# Minibinder substitutions against a putative Roseobacteraceae serine-protein kinase

The target is a putative serine-protein kinase from Roseobacteraceae, possibly a single domain of it.

Target sequence: MADTPAPTFAFEQTLDGTQEAVRGALAFFLNRLAPLNLSDDARDTIELVVAETLNNIVEHAFCDHPQPGFIWIRCHYRSGDLHLRITDFGNAMPDRALPQPKKFDAASPVSDLPEGGFGWNLIHELTGDVSYARSGPMNIINMRIPVGAH

The starting binder, and first incumbent, is a 70-residue minibinder: RDRDGFARKLVDRLVSLFSGRVTPEFMEFLRNIGSRRIRRRFGRNGSRAALEELDERLDEVFERQRREQR

Predicted starting complex, target first:
Amino acid sequence: MADTPAPTFAFEQTLDGTQEAVRGALAFFLNRLAPLNLSDDARDTIELVVAETLNNIVEHAFCDHPQPGFIWIRCHYRSGDLHLRITDFGNAMPDRALPQPKKFDAASPVSDLPEGGFGWNLIHELTGDVSYARSGPMNIINMRIPVGAH
Amino acid sequence: RDRDGFARKLVDRLVSLFSGRVTPEFMEFLRNIGSRRIRRRFGRNGSRAALEELDERLDEVFERQRREQR
């Protein structure tokens, strides 16, 4: 058929917003990518980005909740890029925005280093695009991870 | 072996976020945040190889920096 822009691969996944659920969900997520036959480097990149993103959500979106909420992942592959949309109904990001990426001075006192900023800096470096929006009670993170043509 | 790849990627990226000379105090900071991420990813019982890779890669960063200063 015609080579229209429909994704060649897609799936959805839901997890509880707990550290233990993140671990299991990440293993499941990576196994779902097996048909793409991604390189080891691409898989390591995806693993790091997704782990960092989900852990940030667990640590910040649900930190003061009596019960953890759910996290939803929609994933599709198109033209050498893996596209992720990750949503939750937890607390909004501080300032309702992703932290701006920056370099840090290794000589700085450790006490001056931001506790949570490293995770988003890693994500910014490993993705082609990452964005955040708050839509009503919902947090939405969209990201594009260049993984190469298979 | 997959766990070594995760640790290697993590160290490479953590190191790339910083400029300037890495002090022993800062090295310990990187080890702590890296170890936390590895333990969260693989659990207490599954982290040993990745933690060893983390330590090895961070030590290599320190040794390279020391040689370049001399």

The target's site combines acidic helical residues (E47, E52, E59, E125), helical leucines (L48, L122, L126) and a loop running through F104, A106, L113 and F118. The binder presents two helices and their connecting loop. All structures are modeled, so every binding effect is a prediction, not a measurement.

## 1. R41L/F42N

R41L/F42N is predicted to destabilize the complex severely. In binder helix 2, R41 forms a salt bridge with target E47 and lies against target L26; leucine keeps only a nonpolar contact with E47. Position 42 is peripheral with either side chain. The lost charge pair may matter, but neither substitution is isolated.

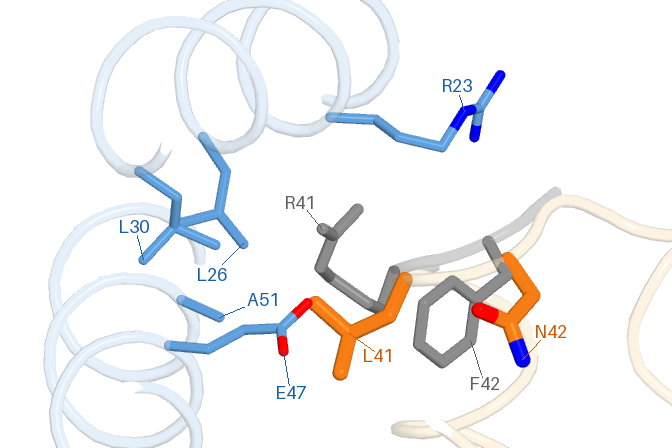
R41L/F42N near target R23, L26 and E47, with old side chains gray, new ones orange and target residues blue. Here and below, any dashes link polar atoms that lie close in one sampled model; a bond that most other predictions lack is treated as absent in the text.

## 2. F42E

If F42E is applied, predicted binding goes down. F42 only grazes target R23 and E47, and glutamate grazes R23 alone. The cost may be indirect, since binder R41 loses target L26 and binder R36 loses its salt bridge to target E59.

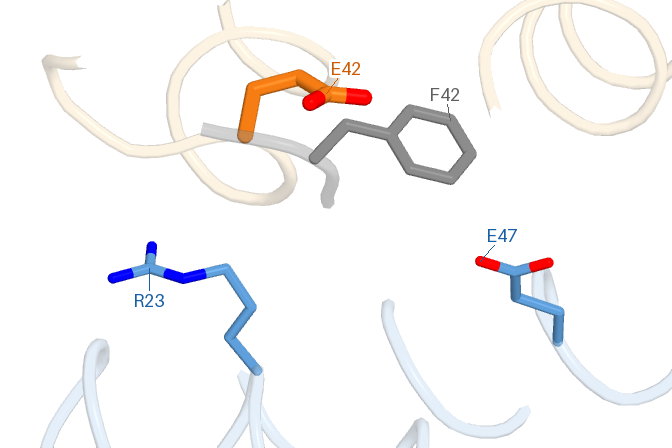
F42E beside target R23 and E47.

## 3. L10F

With L10F, the target is expected to find the binder a looser partner. In helix 1, L10 rests against target L48. The bulkier ring meets target L122 instead, and binder L17 loses target F118, suggesting that leucine fits this hydrophobic patch better.

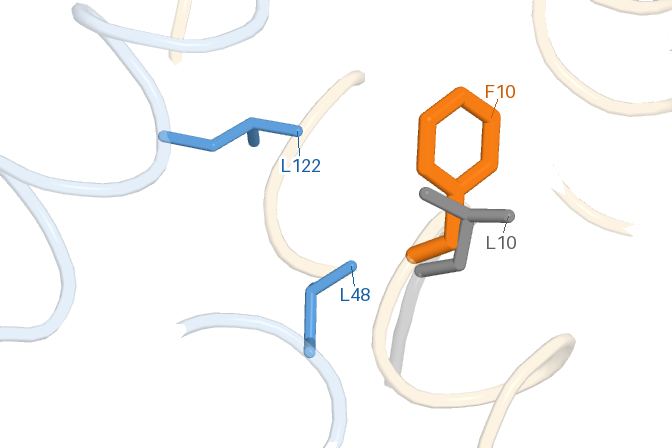
L10F with target L48 and L122.

## 4. F18L/R37H

Against the incumbent, F18L/R37H is predicted to bind far more weakly. Loop residue F18 normally nestles among target F104, A106 and F118, while R37 in helix 2 pairs with target E52. The variant cannot be placed reliably, so neither substitution can be singled out.

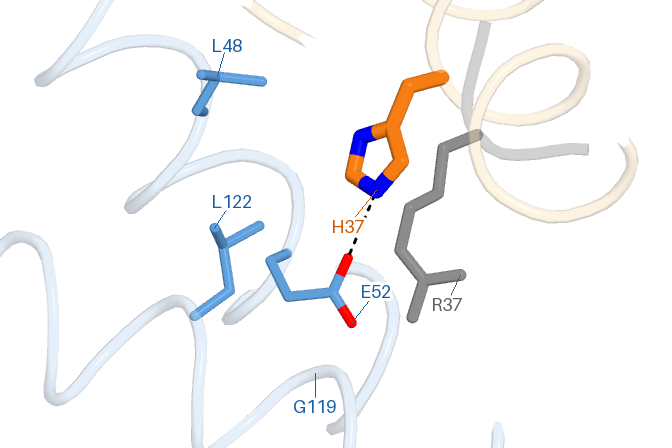
R37H near target L48, E52 and L122.

## 5. E25F

The modeled outcome of E25F for target engagement is a large loss. E25 in helix 2 touches target V110. A ring might seem suited to valine, yet the variant has no dependable binding position, and that modest original contact does not explain why.

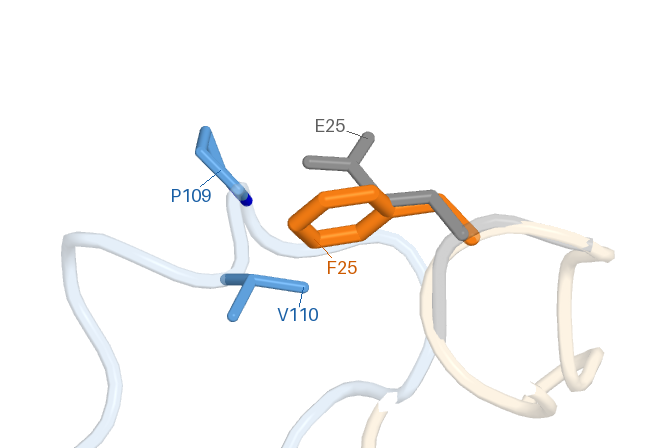
E25F overlaid on the earlier pose, by target P109 and V110.

## 6. L17R

L17R greatly destabilizes the modeled complex. At the end of helix 1, L17 contacts target F118, N121 and L122, and its backbone hydrogen-bonds to that of target F104. Arginine's bulky guanidinium group may fit poorly here, though the variant's placement is too uncertain to tell.

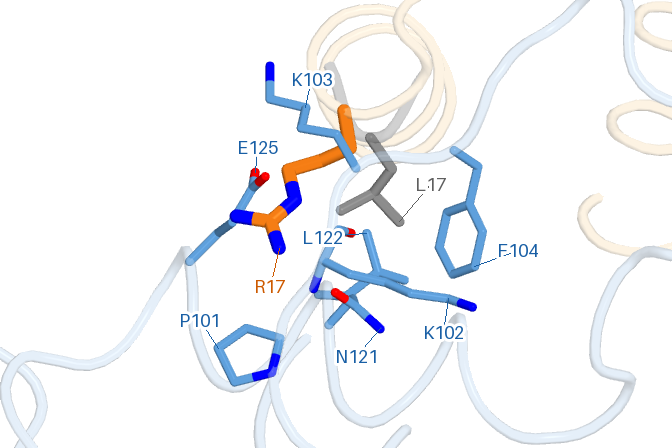
L17R overlaid on the earlier pose, among target F104, N121, L122 and E125.

## 7. F6V/E25Q

Applying F6V/E25Q sends predicted binding sharply down. F6 in helix 1 covers target E47 and L48, which valine may be too short to reach. Glutamine removes the binder's charge beside target V110. With no trustworthy model of the complex, either could be responsible.

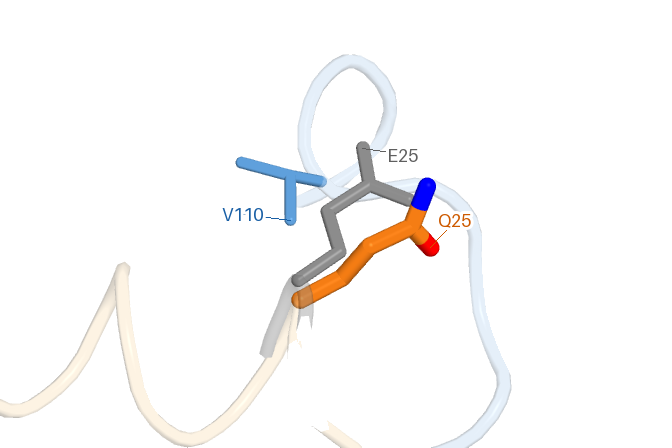
E25Q overlaid on the earlier pose, next to target V110.

## 8. L10M/F29H

L10M/F29H leaves the binder an essentially unchanged partner in the prediction. Flexible methionine keeps the contact with target L48 that phenylalanine lost. In helix 2, histidine retains F29's contacts with target V110, L113 and F118 and adds a hydrogen bond to the L113 backbone. Both seem to preserve the fit, but neither is kept.

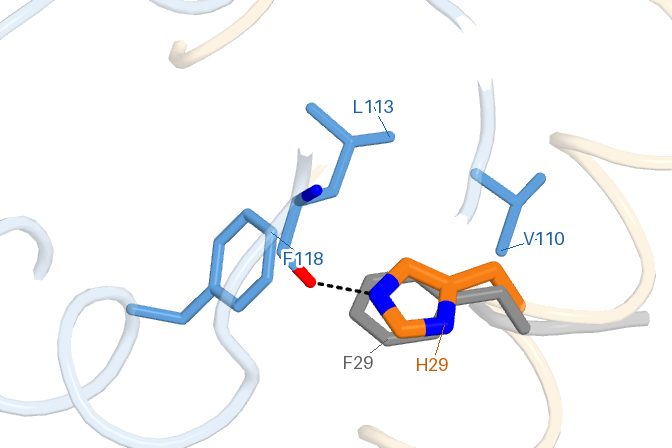
F29H with target V110, L113 and F118.

## 9. L14F/L17E

Compared with the incumbent, L14F/L17E is expected to bind much more weakly. Both leucines lie against target L122. Phenylalanine could crowd it, and glutamate brings negative charge near target E125. These remain guesses, as the variant finds no convincing position.

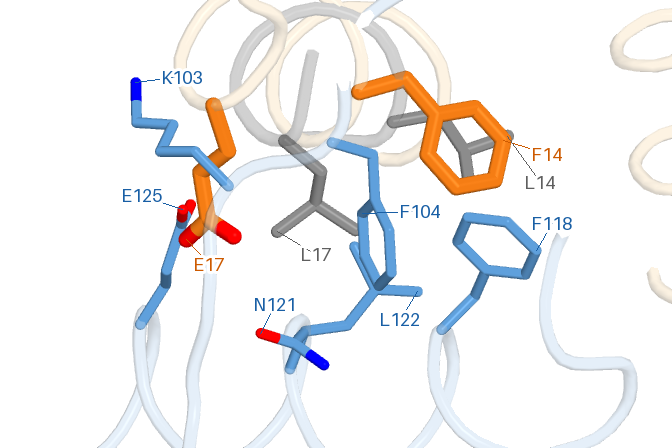
L14F/L17E overlaid on the earlier pose, near target F118, L122 and E125.

## 10. F18P

F18P makes little difference to predicted engagement and is not kept. Proline gives up the ring's contacts with target A106 and F118 and merely brushes F104. Binder L10 and R37 now reach target F118, and binder F29 reaches F104. This may compensate, even though binder R13, L14 and S16 lose contacts.

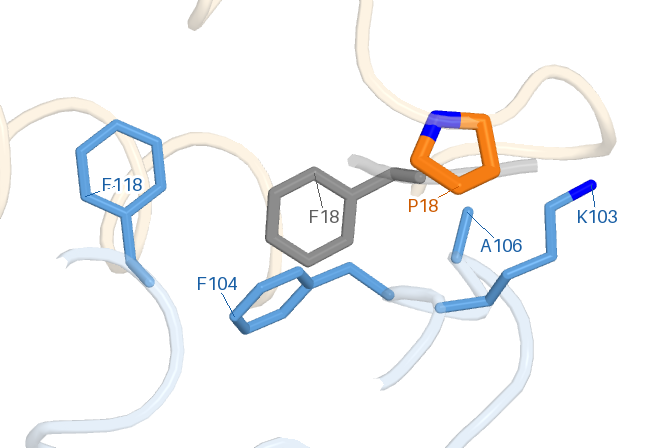
F18P by target F104, A106 and F118.

## 11. R37E/R39L

R37E/R39L is computed to destabilize the complex heavily. Glutamate replaces the salt bridge to target E52 with a like charge, whereas R39, also in helix 2, hardly contacts target R23. Repulsion is a plausible cause, but the substitutions come together and the variant's placement is unresolved.

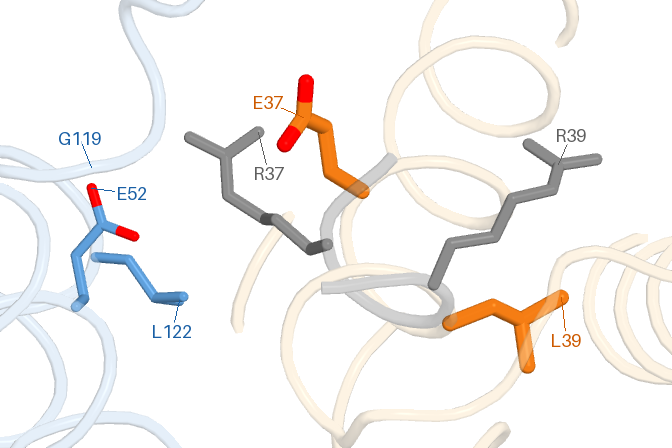
R37E/R39L, with target E52, G119 and L122.

## 12. R13T

If R13T is applied, predicted binding rises greatly, and this variant becomes the incumbent. R13 in helix 1 forms a salt bridge with target E125 and touches L126. Threonine gives up the bridge but sits against L122, E125 and L126, suggesting that a compact side chain suits this leucine-rich surface. The bridge from binder R36 to target E59 disappears here too, so its loss is a poor explanation for earlier setbacks.

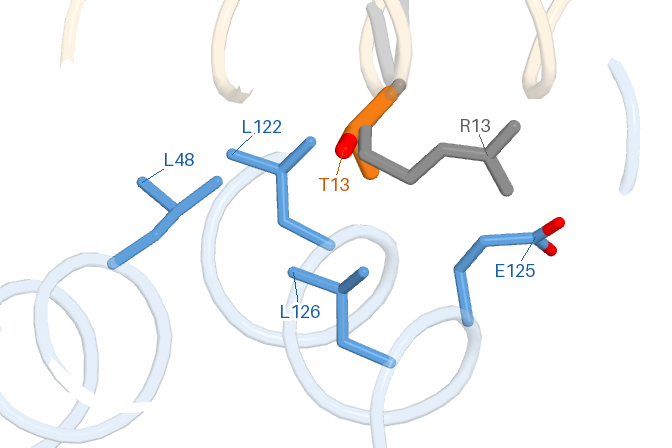
R13T among target L122, E125 and L126.

## 13. L17K/F26L

With L17K/F26L, the target is expected to find an about equally tight partner, so the incumbent stays. Lysine loses target L122 but keeps the backbone bond to F104, forms a salt bridge with E125 and hydrogen-bonds to the K102 backbone. In this background, then, position 17 can hold a positive charge. In helix 2, the new leucine keeps target A106 and cedes L113, which binder F18 picks up.

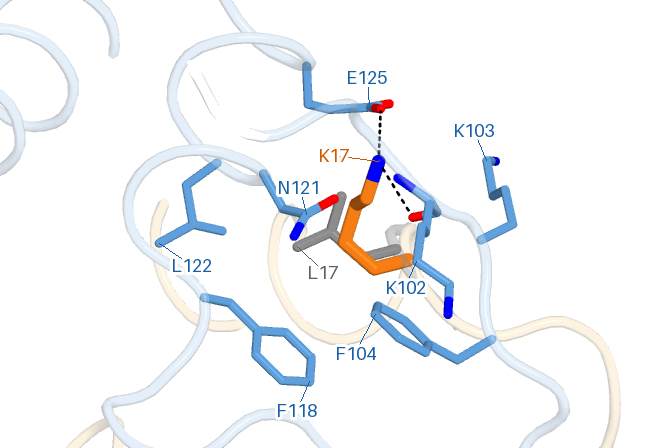
L17K with target K102, F104, N121 and E125.

## 14. F26L/R37H

F26L/R37H is predicted to bind more tightly than the incumbent and replaces it, carrying R13T forward. Histidine trades the salt bridge with target E52 for a hydrogen bond, leaves L122, and settles against G117, bonding to its backbone. Binder L26 again keeps only target A106, while binder L14 and L17 gain target F118.

Neither substitution earns sole credit. R37H also appears in the much weaker F18L/R37H variant, so its effect may depend on its companions.

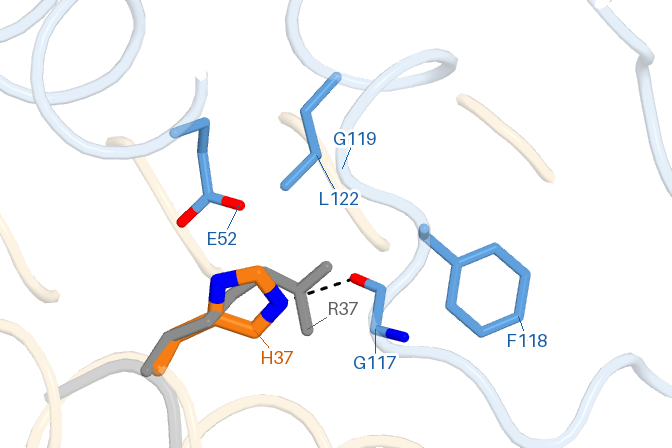
R37H with target E52, G117 and F118.

## 15. K9R/L17M

The predicted outcome of K9R/L17M for engagement is a loss. In helix 1, arginine keeps K9's hydrogen bond to target T45 but drops its salt bridge to D41. Methionine adds target L122 but loses the backbone bond to F104, and binder H37 lets go of target G117. Any of these losses could contribute.

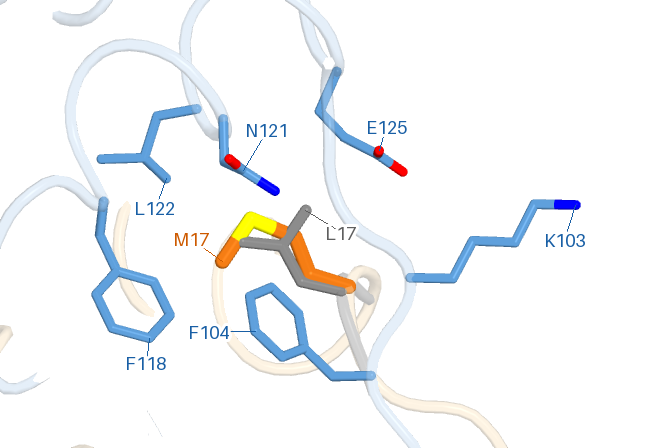
L17M among target F104, F118, L122 and E125.

## 16. D2P

D2P leaves the modeled complex about as stable as before and is not kept. At the start of helix 1, the incumbent's D2 only skims target D44 and E47, and proline makes no lasting contact. There is apparently little to lose here.

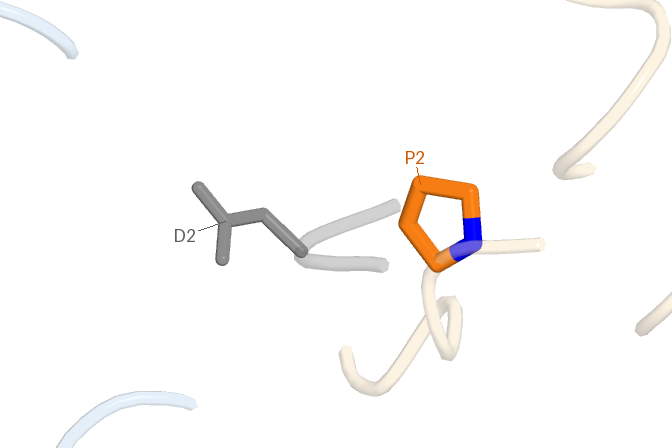
D2P, with the old binder overlaid on the new pose and no target residue close enough to draw.

## 17. R39L/R40K

With R39L/R40K applied, predicted binding stays roughly flat, and the incumbent stands. Position 39 remains marginal. In helix 2, lysine keeps R40's salt bridge to target E59 and backbone hydrogen bond to R23, but loses E52 and N55. Retaining the positive charge may be enough. Tolerance of R39L here also points toward R37E as the earlier problem, although the background differs.

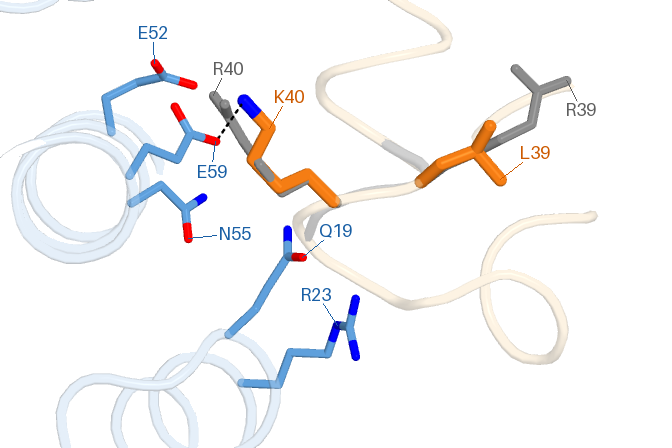
R39L/R40K near target Q19, R23, E52 and E59.

## What the target wants from a binder

The best design is R13T/F26L/R37H, with a confidently modeled interface and much stronger predicted binding than the start.

Final sequence: RDRDGFARKLVDTLVSLFSGRVTPELMEFLRNIGSRHIRRRFGRNGSRAALEELDERLDEVFERQRREQR

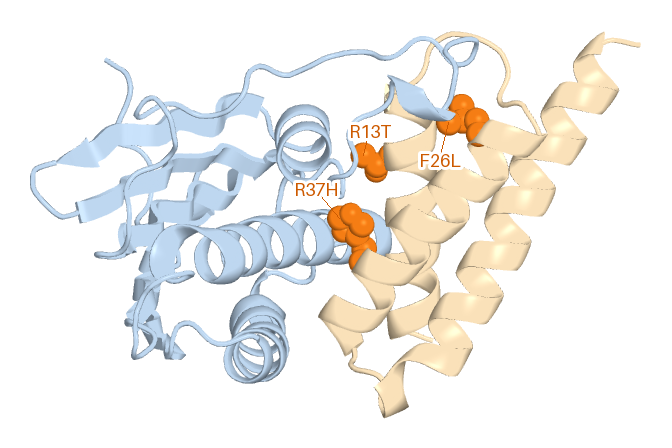
The final complex, target pale blue and binder pale orange, with side chains that differ from the start as orange spheres.

The predictions favor a hydrophobic center of moderate bulk. Binder L10, L14 and L17 cover target L48, L122 and F118, with compact threonine at 13 giving the clearest single gain. Binder F18, L26, F29 and I33 meet the target loop, which the backbones of binder residues 16, 17 and 19 also hydrogen-bond. Proline at 18 is tolerated, as is histidine at 29 alongside L10M.

Around this center, the models favor keeping binder F6 over target L48 and positive charges at 9, 40 and 41, facing target D41, E59 and E47. Histidine at 37, paired with L26, suits target E52 and G117.

They disfavor phenylalanine at binder positions 10 and 25, arginine at 17, glutamate at 42 and probably glutamate at 37. A salt bridge is not always worth keeping: the best design gives up those at 13 and 37.